Client: The target is protein-glutamate methylesterase from Fundidesulfovibrio, possibly just one domain of it: MTARRYPPILAVGASTGGPKAVADLLAGLPAGFPGAVLVAQHLDDAFSDNLADWLGLQSGLPVTLAREGDRLLPGRVYVARGGHHLVVNAVNTLSYSDEPAACAYRPCIDALFESLAASALRPGVAVLLTGMGADGAKGLLALRGKGWLTIAQDRASSTVYGMPKAARDLGAASLVLPLSAIAAQAAKHLPRT

The starting nanobody, numbered sequentially along its chain, is: QVQLQESGGGLVQPGGSLRLSCIASGRSLSDYSIGWFRQVPGKERTFVSGISWFSDKTYYVNSVKGRFTISRDRAKNTVYLQMNSLKPEDTAVYYCAAYDFPDDEYYWGQGTQVTVSS

Predicted complex (target, then binder):
């Protein structure tokens, strides 16, 4: 069987205070970062397209809204569109799902993380940043169980210490780090090509 | 911190036009998206149209596409909503909203009533 070569994956979930936290994380990634970055930010779908554009101005990497069927490419940042759940599908491309219908947030961070845990992709890095609530904690736990490096933002650097606290309390986080340390740790863990 | 002031609402017949204005003051808008939401009593506010200050992109909910046009005047820090071919279903309080990406905060104007009736 010819193994398709996929880039390493950095998956990022955030909510309240997330746009700046995500921007700071992206700005800390090195030039030539080999991974594909997937971002699920709780944001009203009214401004989700604007988030990708704004992050692109803050980042040294190209940032786009994820589209149905997008391939995972090295050094690219894919931002989930509001109103739907971004997932990695069975053929390792990006797609949108309306399940779970019951999730209060669209995009739901757990949906992205659980789809990655169910995928055949090699274990990468998953990060849960500042936000109210617990979305992403269960998905981060699932990723940890599949050999991913899982990181929760620490209390001191979080705007709202909800989601990262939930991940820590659940035992989902391999590491709890200040925001300023997360990009370097992710880059160190993901292989250079 | 950004302050928003709407104007231009009123009573208009079906098929008529109104132009709403939203003047922003107090801060640089370079990291903001600004737009319009509307609210019918007893319902939550819903998005109508938006424009980012950092790009040329404009956004519309499907029910207003082709009838409403959002625009800006950078020199006056003003966003306009030209509303044409108004329908009774467009009756609502219209709110200007600004979203500040670094601070992850919404700022709202006071609202202006638009009433479309014969």
């Amino acid at each position: 069987m010819t193994a398709r070569r996929y880039p390493p994956i950095l998956a990022v979930g955030a909510s309240t205070g997330g746009p700046k936290a995500v921007a700071d994380l992206l700005a800390g990634l090195p030039a030539g970062f080999p991974g594909a970055v997937l971002v699920a930010q709780h944001l009203d779908d009214a401004f989700s397209d604007n988030l990708a554009d704004w992050l692109g101005l803050q980042s040294g990497l190209p940032v786009t809204l994820a589209r149905e069927g997008d391939r995972l490419l090295p050094g690219r940042v894919y931002v989930a569109r509001g109103g739907h759940h971004l997932v990695v599908n069975a053929v390792n491309t990006l797609s949108y799902s309306d399940e779970p219908a019951a999730c209060a947030y669209r995009p739901c961070i757990d949906a992205l993380f659980e789809s990655l845990a169910a995928s055949a992709l090699r274990p990468g890095v998953a990060v849960l940043l500042t936000g109210m609530g617990a979305d992403g904690a269960k998905g981060l736990l699932a990723l940890r169980g599949k050999g991913w490096l899982t990181i929760a933002q620490d209390r001191a650097s979080s705007t709202v210490y909800g989601m990262p606290k939930a991940a820590r309390d659940l035992g989902a986080a391999s590491l709890v780090l200040p925001l300023s340390a997360i990009a370097a740790q992710a880059a160190k863990h993901l292989p250079r090509t | 911190q950004v302050q928003l002031q709407e104007s231009g609402g009123g009573l208009v017949q079906p098929g008529g036009s109104l132009r709403l204005s939203c003047i922003a003051s107090g801060r640089s808008l370079s990291d903001y998206s600004i737009g319009w939401f509307r609210q019918v009593p007893g319902k939550e506010r819903t998005f109508v149209s938006g424009i980012s200050w950092f790009s040329d992109k404009t956004y519309y909910v499907n029910s207003v596409k082709g009838r409403f046009t959002i625009s800006r005047d950078r020199a006056k820090n003003t966003v306009y909503l030209q509303m044409n071919s108004l329908k009774p279903e467009d009756t609502a309080v219209y709110y200007c909203a600004a979203y500040d990406f670094p601070d992850d905060e919404y700022y709202w104007g006071q609202g202006t009533q638009v009433t479309v009736s014969s």

Consultant: The structures and outcomes I describe are model predictions, plausible but not verified by experiment.

Client: The first mutant is S33→K in CDR1, where the serine rests against target F47 and hydrogen-bonds to target N50. Is the interaction likely to be reinforced?

Consultant: No, it is likely to be severely undermined. The model finds no reliable way to seat this mutant, so I can only infer that a long, charged lysine is too much for the serine's space. The starting design remains the running best.

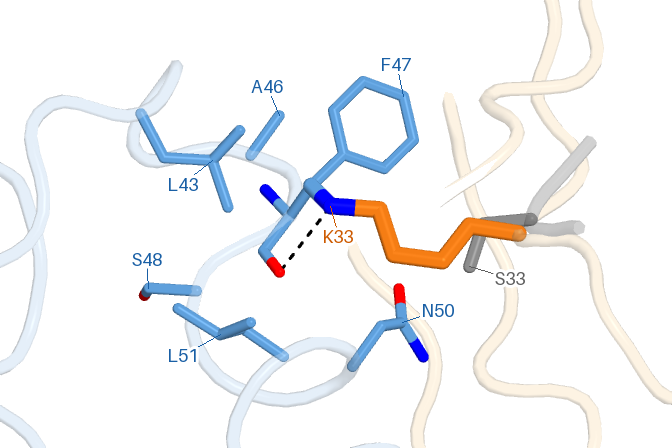
S33→K near target F47 and N50, with the old side chain gray, the new one orange and target residues blue. Here and below, any dashes link polar atoms that lie close in one sampled model; the discussion ignores those that don't recur across predictions.

Client: Take S33→N, K57→R and Y99→W together. Besides the serine's contacts, K57 in CDR2 forms a salt bridge with target D53, and Y99 in CDR3 lies against target L43 and F47. How does this compare with the running best?

Consultant: It is predicted to bind far worse, and its placement is uncertain. Each edit enlarges an interface side chain, so crowding is plausible, but I can't blame any one of them. All are dropped.

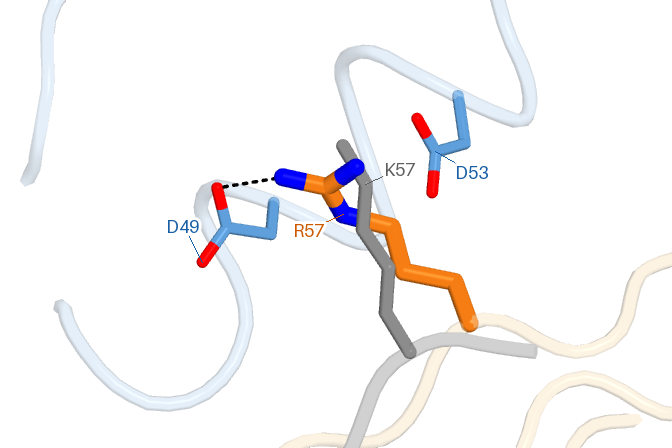
K57→R beside target D49 and D53.

Client: Y106 in CDR3 also leans on target F47. Would Y106→T be worth keeping?

Consultant: Yes, predicted binding improves, and this mutant becomes the running best. Threonine only grazes target F47, so the gain doesn't come from more contact there. Perhaps a smaller residue lets the binder settle more comfortably around that ring.

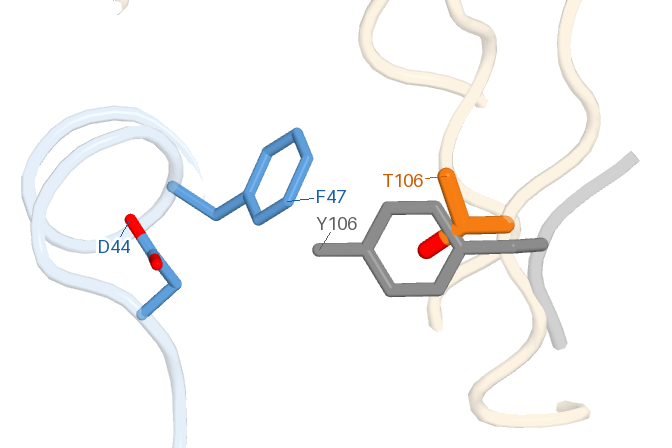
Y106→T near target D44 and F47.

Client: F101 in CDR3 nestles among target P19, N50, L51 and W54. Is F101→Q predicted to strengthen or weaken binding?

Consultant: It is predicted to weaken it greatly, leaving no dependable bound arrangement. Phenylalanine appears to fill a largely hydrophobic hollow, which a flexible, polar glutamine would fill poorly. We keep F101.

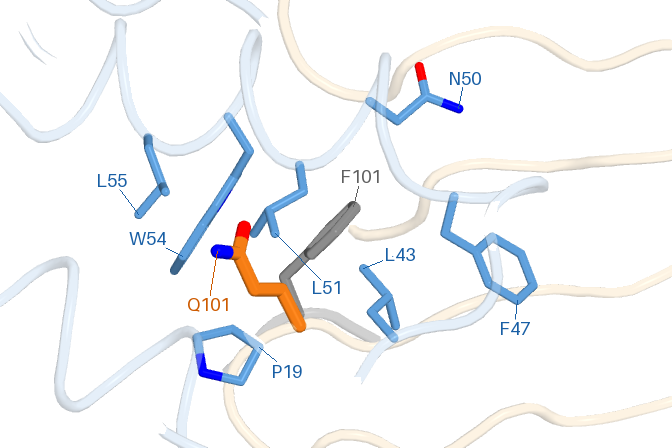
F101→Q, laid onto the earlier design's pose, among target residues including P19, N50, L51 and W54.

Client: D104, also in CDR3, hydrogen-bonds to the backbone of target G17 and touches target P19. Does D104→S weaken or strengthen the association?

Consultant: It weakens it sharply in the prediction, so the aspartate stays. Serine still bonds to the G17 backbone and now meets target T16, but loses the P19 contact. The hydrogen bond alone is evidently not enough. Aspartate's charge may matter, since backbone NH groups at the start of a helix often welcome a carboxylate.

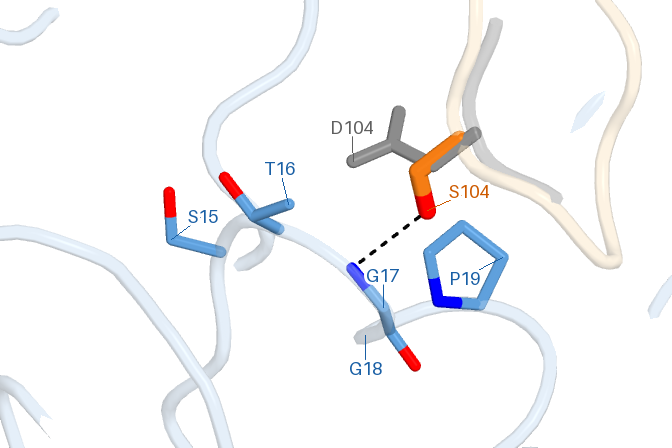
D104→S beside the target stretch from S15 to P19.

Client: Now combine F54→L and S55→A in CDR2 with D104→T. F54 covers target N50, D53, W54 and L57, S55 just brushes target D53, and D104 sits at target G17 and P19. Does this hurt binding?

Consultant: Yes, predicted binding suffers badly, and the model can't place the mutant with confidence. Losing the aspartate is suspect, given the serine result, and leucine may cover the target helix less well than a ring. These edits can't be judged separately here, and none is kept.

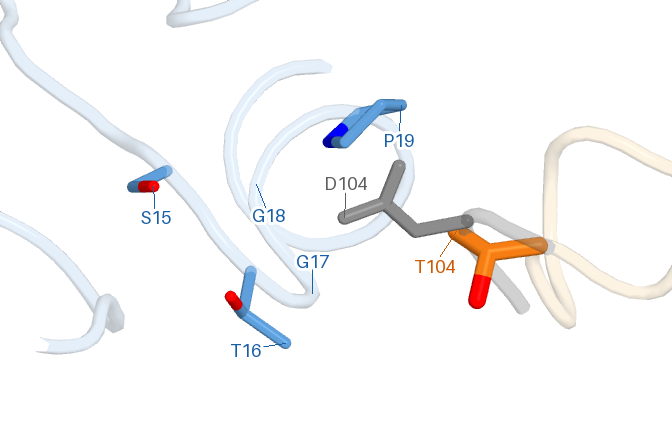
D104→T near target T16, G17, G18 and P19.

Client: Suppose F54→S alone replaces that ring on the target helix around W54 and L57. Is the interaction likely to be reinforced?

Consultant: No, it is likely to be heavily undermined, with no trustworthy complex to inspect. A small, polar serine presumably leaves that hydrophobic surface uncovered. The running best keeps its F54.

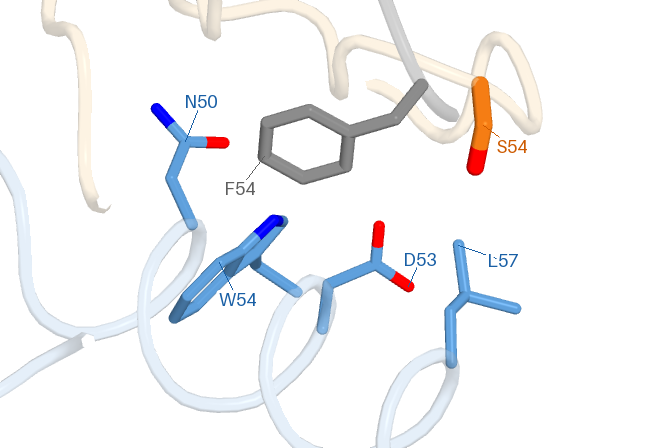
F54→S facing target N50, D53, W54 and L57.

Client: P102 in CDR3 sits against target W54. Following P102→W, how does the binder compare with the running best?

Consultant: It is expected to bind worse, so the proline stays. Tryptophan keeps the contact with target W54 and also reaches target K20 and Q58, but touching more doesn't help. Its bulk may fit awkwardly beside those polar side chains.

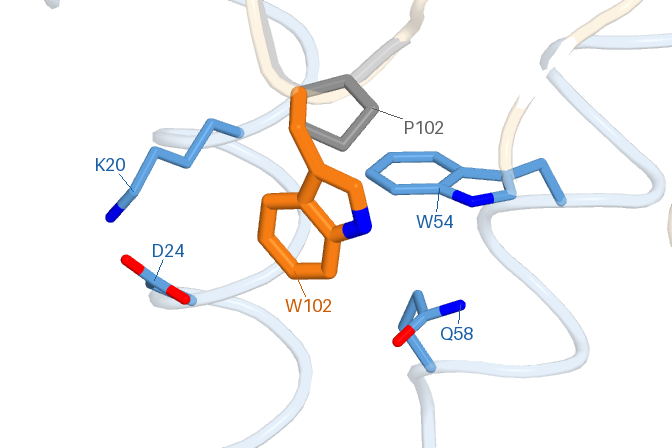
P102→W near target K20, D24, W54 and Q58.

Client: Back to T106, with its glancing contact on target F47. Would T106→E be worth keeping?

Consultant: No, predicted binding declines. Glutamate presses more fully against target F47, while binder S33 loses its hydrogen bond to target N50. Like the original tyrosine, it makes more contact than threonine and fares worse, which suggests this spot suits a compact side chain.

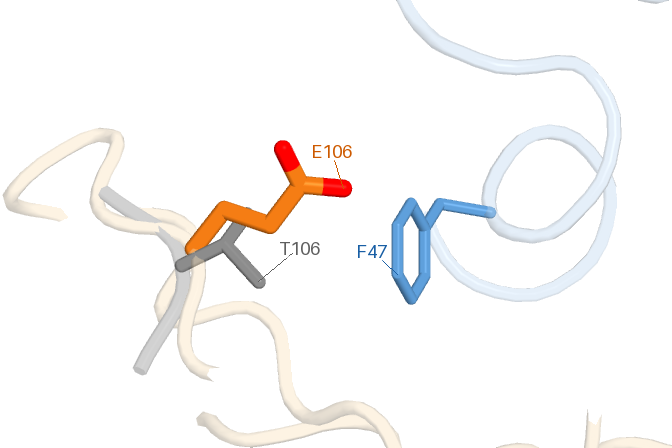
T106→E beside target F47.

Client: S52 in CDR2 makes only faint contact with target N50. Is S52→Q predicted to strengthen or weaken binding?

Consultant: It is predicted to weaken it drastically, and no convincing docked structure emerges. Faint contact needn't mean spare room: glutamine may collide with the target helix or displace neighboring binder side chains. S52 stays.

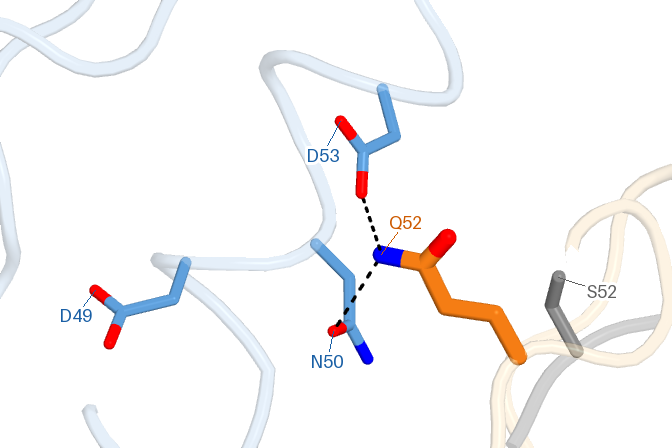
S52→Q near target D49, N50 and D53.

Client: Consider S33→A, Y99→K and D103→I together. In the running best, S33 touches and hydrogen-bonds to target N50, Y99 lies on target L43 and F47, and D103 in CDR3 has no lasting target contact. Does this weaken or strengthen the association?

Consultant: It strengthens it, according to the model, and all three edits enter the running best. A33 gives up the hydrogen bond but fits against target F47 and N50. K99 lies along target F47, presumably using its hydrocarbon stem, and I103 makes no consistent contact. Slimmer packing around F47 could explain the gain, though no single edit can take the credit.

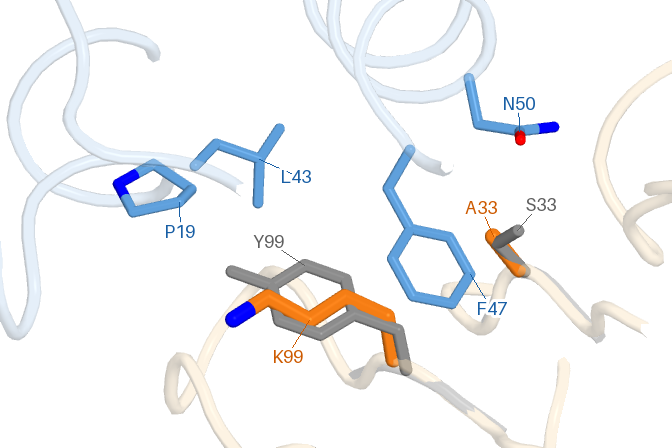
S33→A and Y99→K near target P19, L43, F47 and N50.

Client: With K99 now resting on target F47, does K99→M hurt binding?

Consultant: Yes, the predicted loss is large, and we keep the lysine. Methionine touches both target L43 and F47, so the contacts don't explain the drop. Lysine's positive charge may matter, perhaps through an interaction with the aromatic ring or nearby acidic groups.

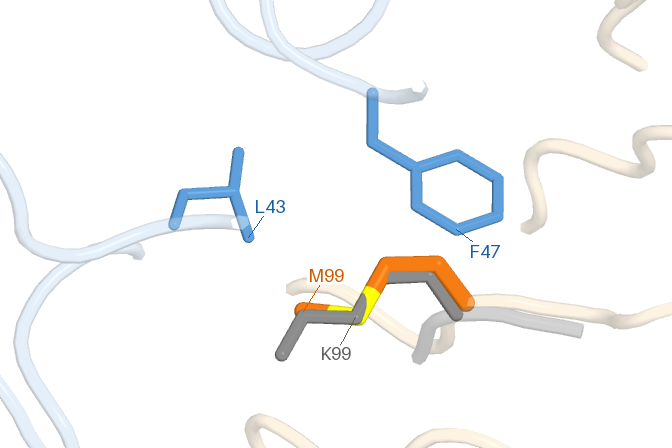
K99→M beside target L43 and F47.

Client: D56 in CDR2 has no persistent contact with the target. Is the interaction likely to be reinforced by D56→P?

Consultant: Yes, it is likely reinforced, and this becomes the running best. Proline makes no regular contact either, so any explanation is indirect. It might stiffen the loop carrying binder F54 and K57, or removing a negative charge might ease the approach to target D49 and D53.

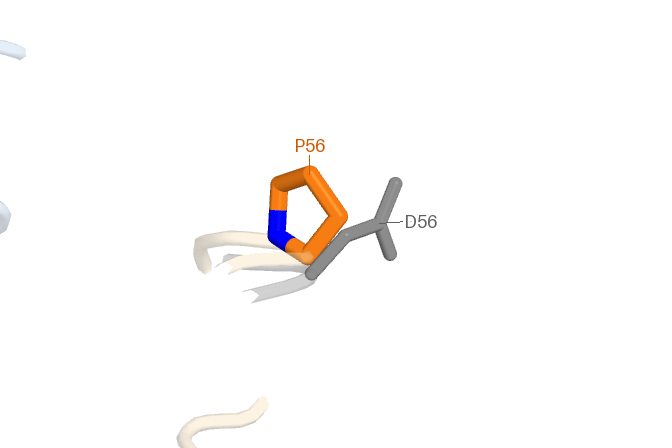
D56→P, with no target residue close enough to be drawn.

Client: P102 still lies against target W54. Following P102→A, how does the binder compare with the running best?

Consultant: It is predicted to bind comparably, and the running best is unchanged. Alanine only skims target K20 and W54, while binder F101 gains contact with target F47, possibly compensating. Proline's rigidity seems dispensable here, and a small replacement looks better tolerated than a bulky one.

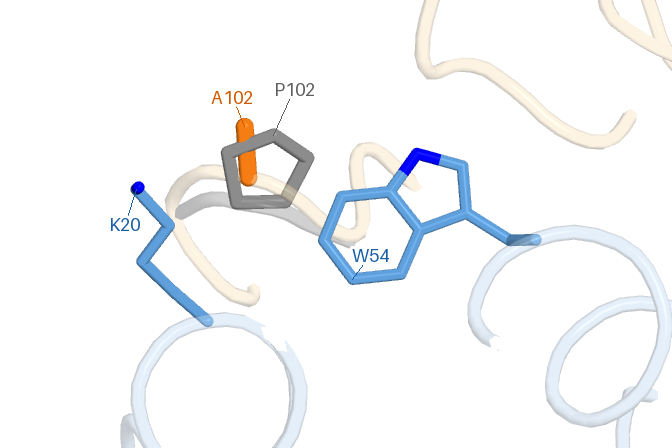
P102→A near target K20 and W54.

Client: Y32 in CDR1 doesn't consistently touch the target. Would Y32→A be worth keeping?

Consultant: Yes, predicted binding improves, so it joins the running best. Alanine has no steady contact either, leaving the gain unexplained by the interface. Removing the ring may help its binder neighbors, D31 and A33, settle against the target.

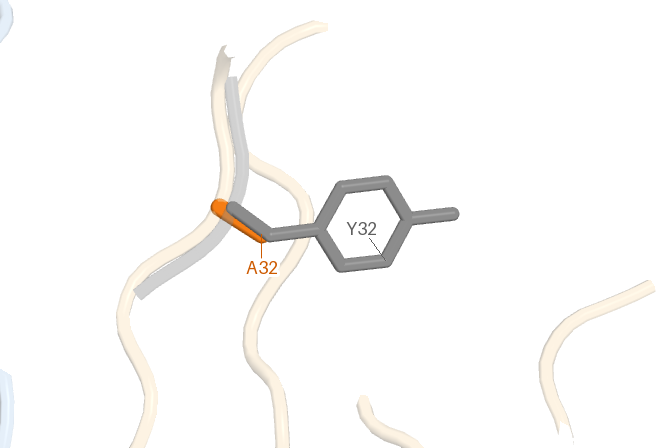
Y32→A, with no target residue near enough to show.

Client: Which design comes out best overall?

Consultant: That last mutant, carrying Y32→A, S33→A, D56→P, Y99→K, D103→I and Y106→T. It is predicted to bind far better than the start, with a confidently modelled interface. Its sequence is: QVQLQESGGGLVQPGGSLRLSCIASGRSLSDAAIGWFRQVPGKERTFVSGISWFSPKTYYVNSVKGRFTISRDRAKNTVYLQMNSLKPEDTAVYYCAAKDFPIDETYWGQGTQVTVSS

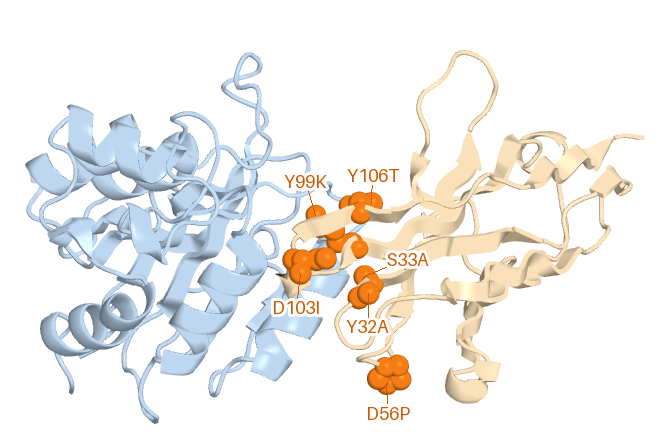
The whole final complex, with the target pale blue, the binder pale orange and side chains that differ from the start as orange spheres.

Client: So what does this target want from a binder?

Consultant: The predictions favor aromatic rings on the target helix bearing N50 and W54: binder F54 across N50, D53, W54 and L57, and binder F101 between P19, L51 and W54. They also favor aspartate at binder 104, meeting the backbone of target G17.

Around target F47, the favored combination is alanine at binder 33, lysine at 99 and a compact threonine at 106. Binder 52 appears to need a small residue, and 102 takes proline or alanine. Away from direct contact, the model prefers proline at 56 and alanine at 32.

Other modelled contacts were never tested in isolation. Binder K57 forms a salt bridge with target D53, binder Y59 hydrogen-bonds to that same aspartate, and binder D31 bonds to target W54. The binder's framework F37 and F47 rest on the target loop around A46.

The predictions argue against polar replacements for binder F54 or F101, long or bulky residues at 33, 52, 102 or 106, and trading the charge at 99 or 104 for a neutral side chain, even one that preserves contacts.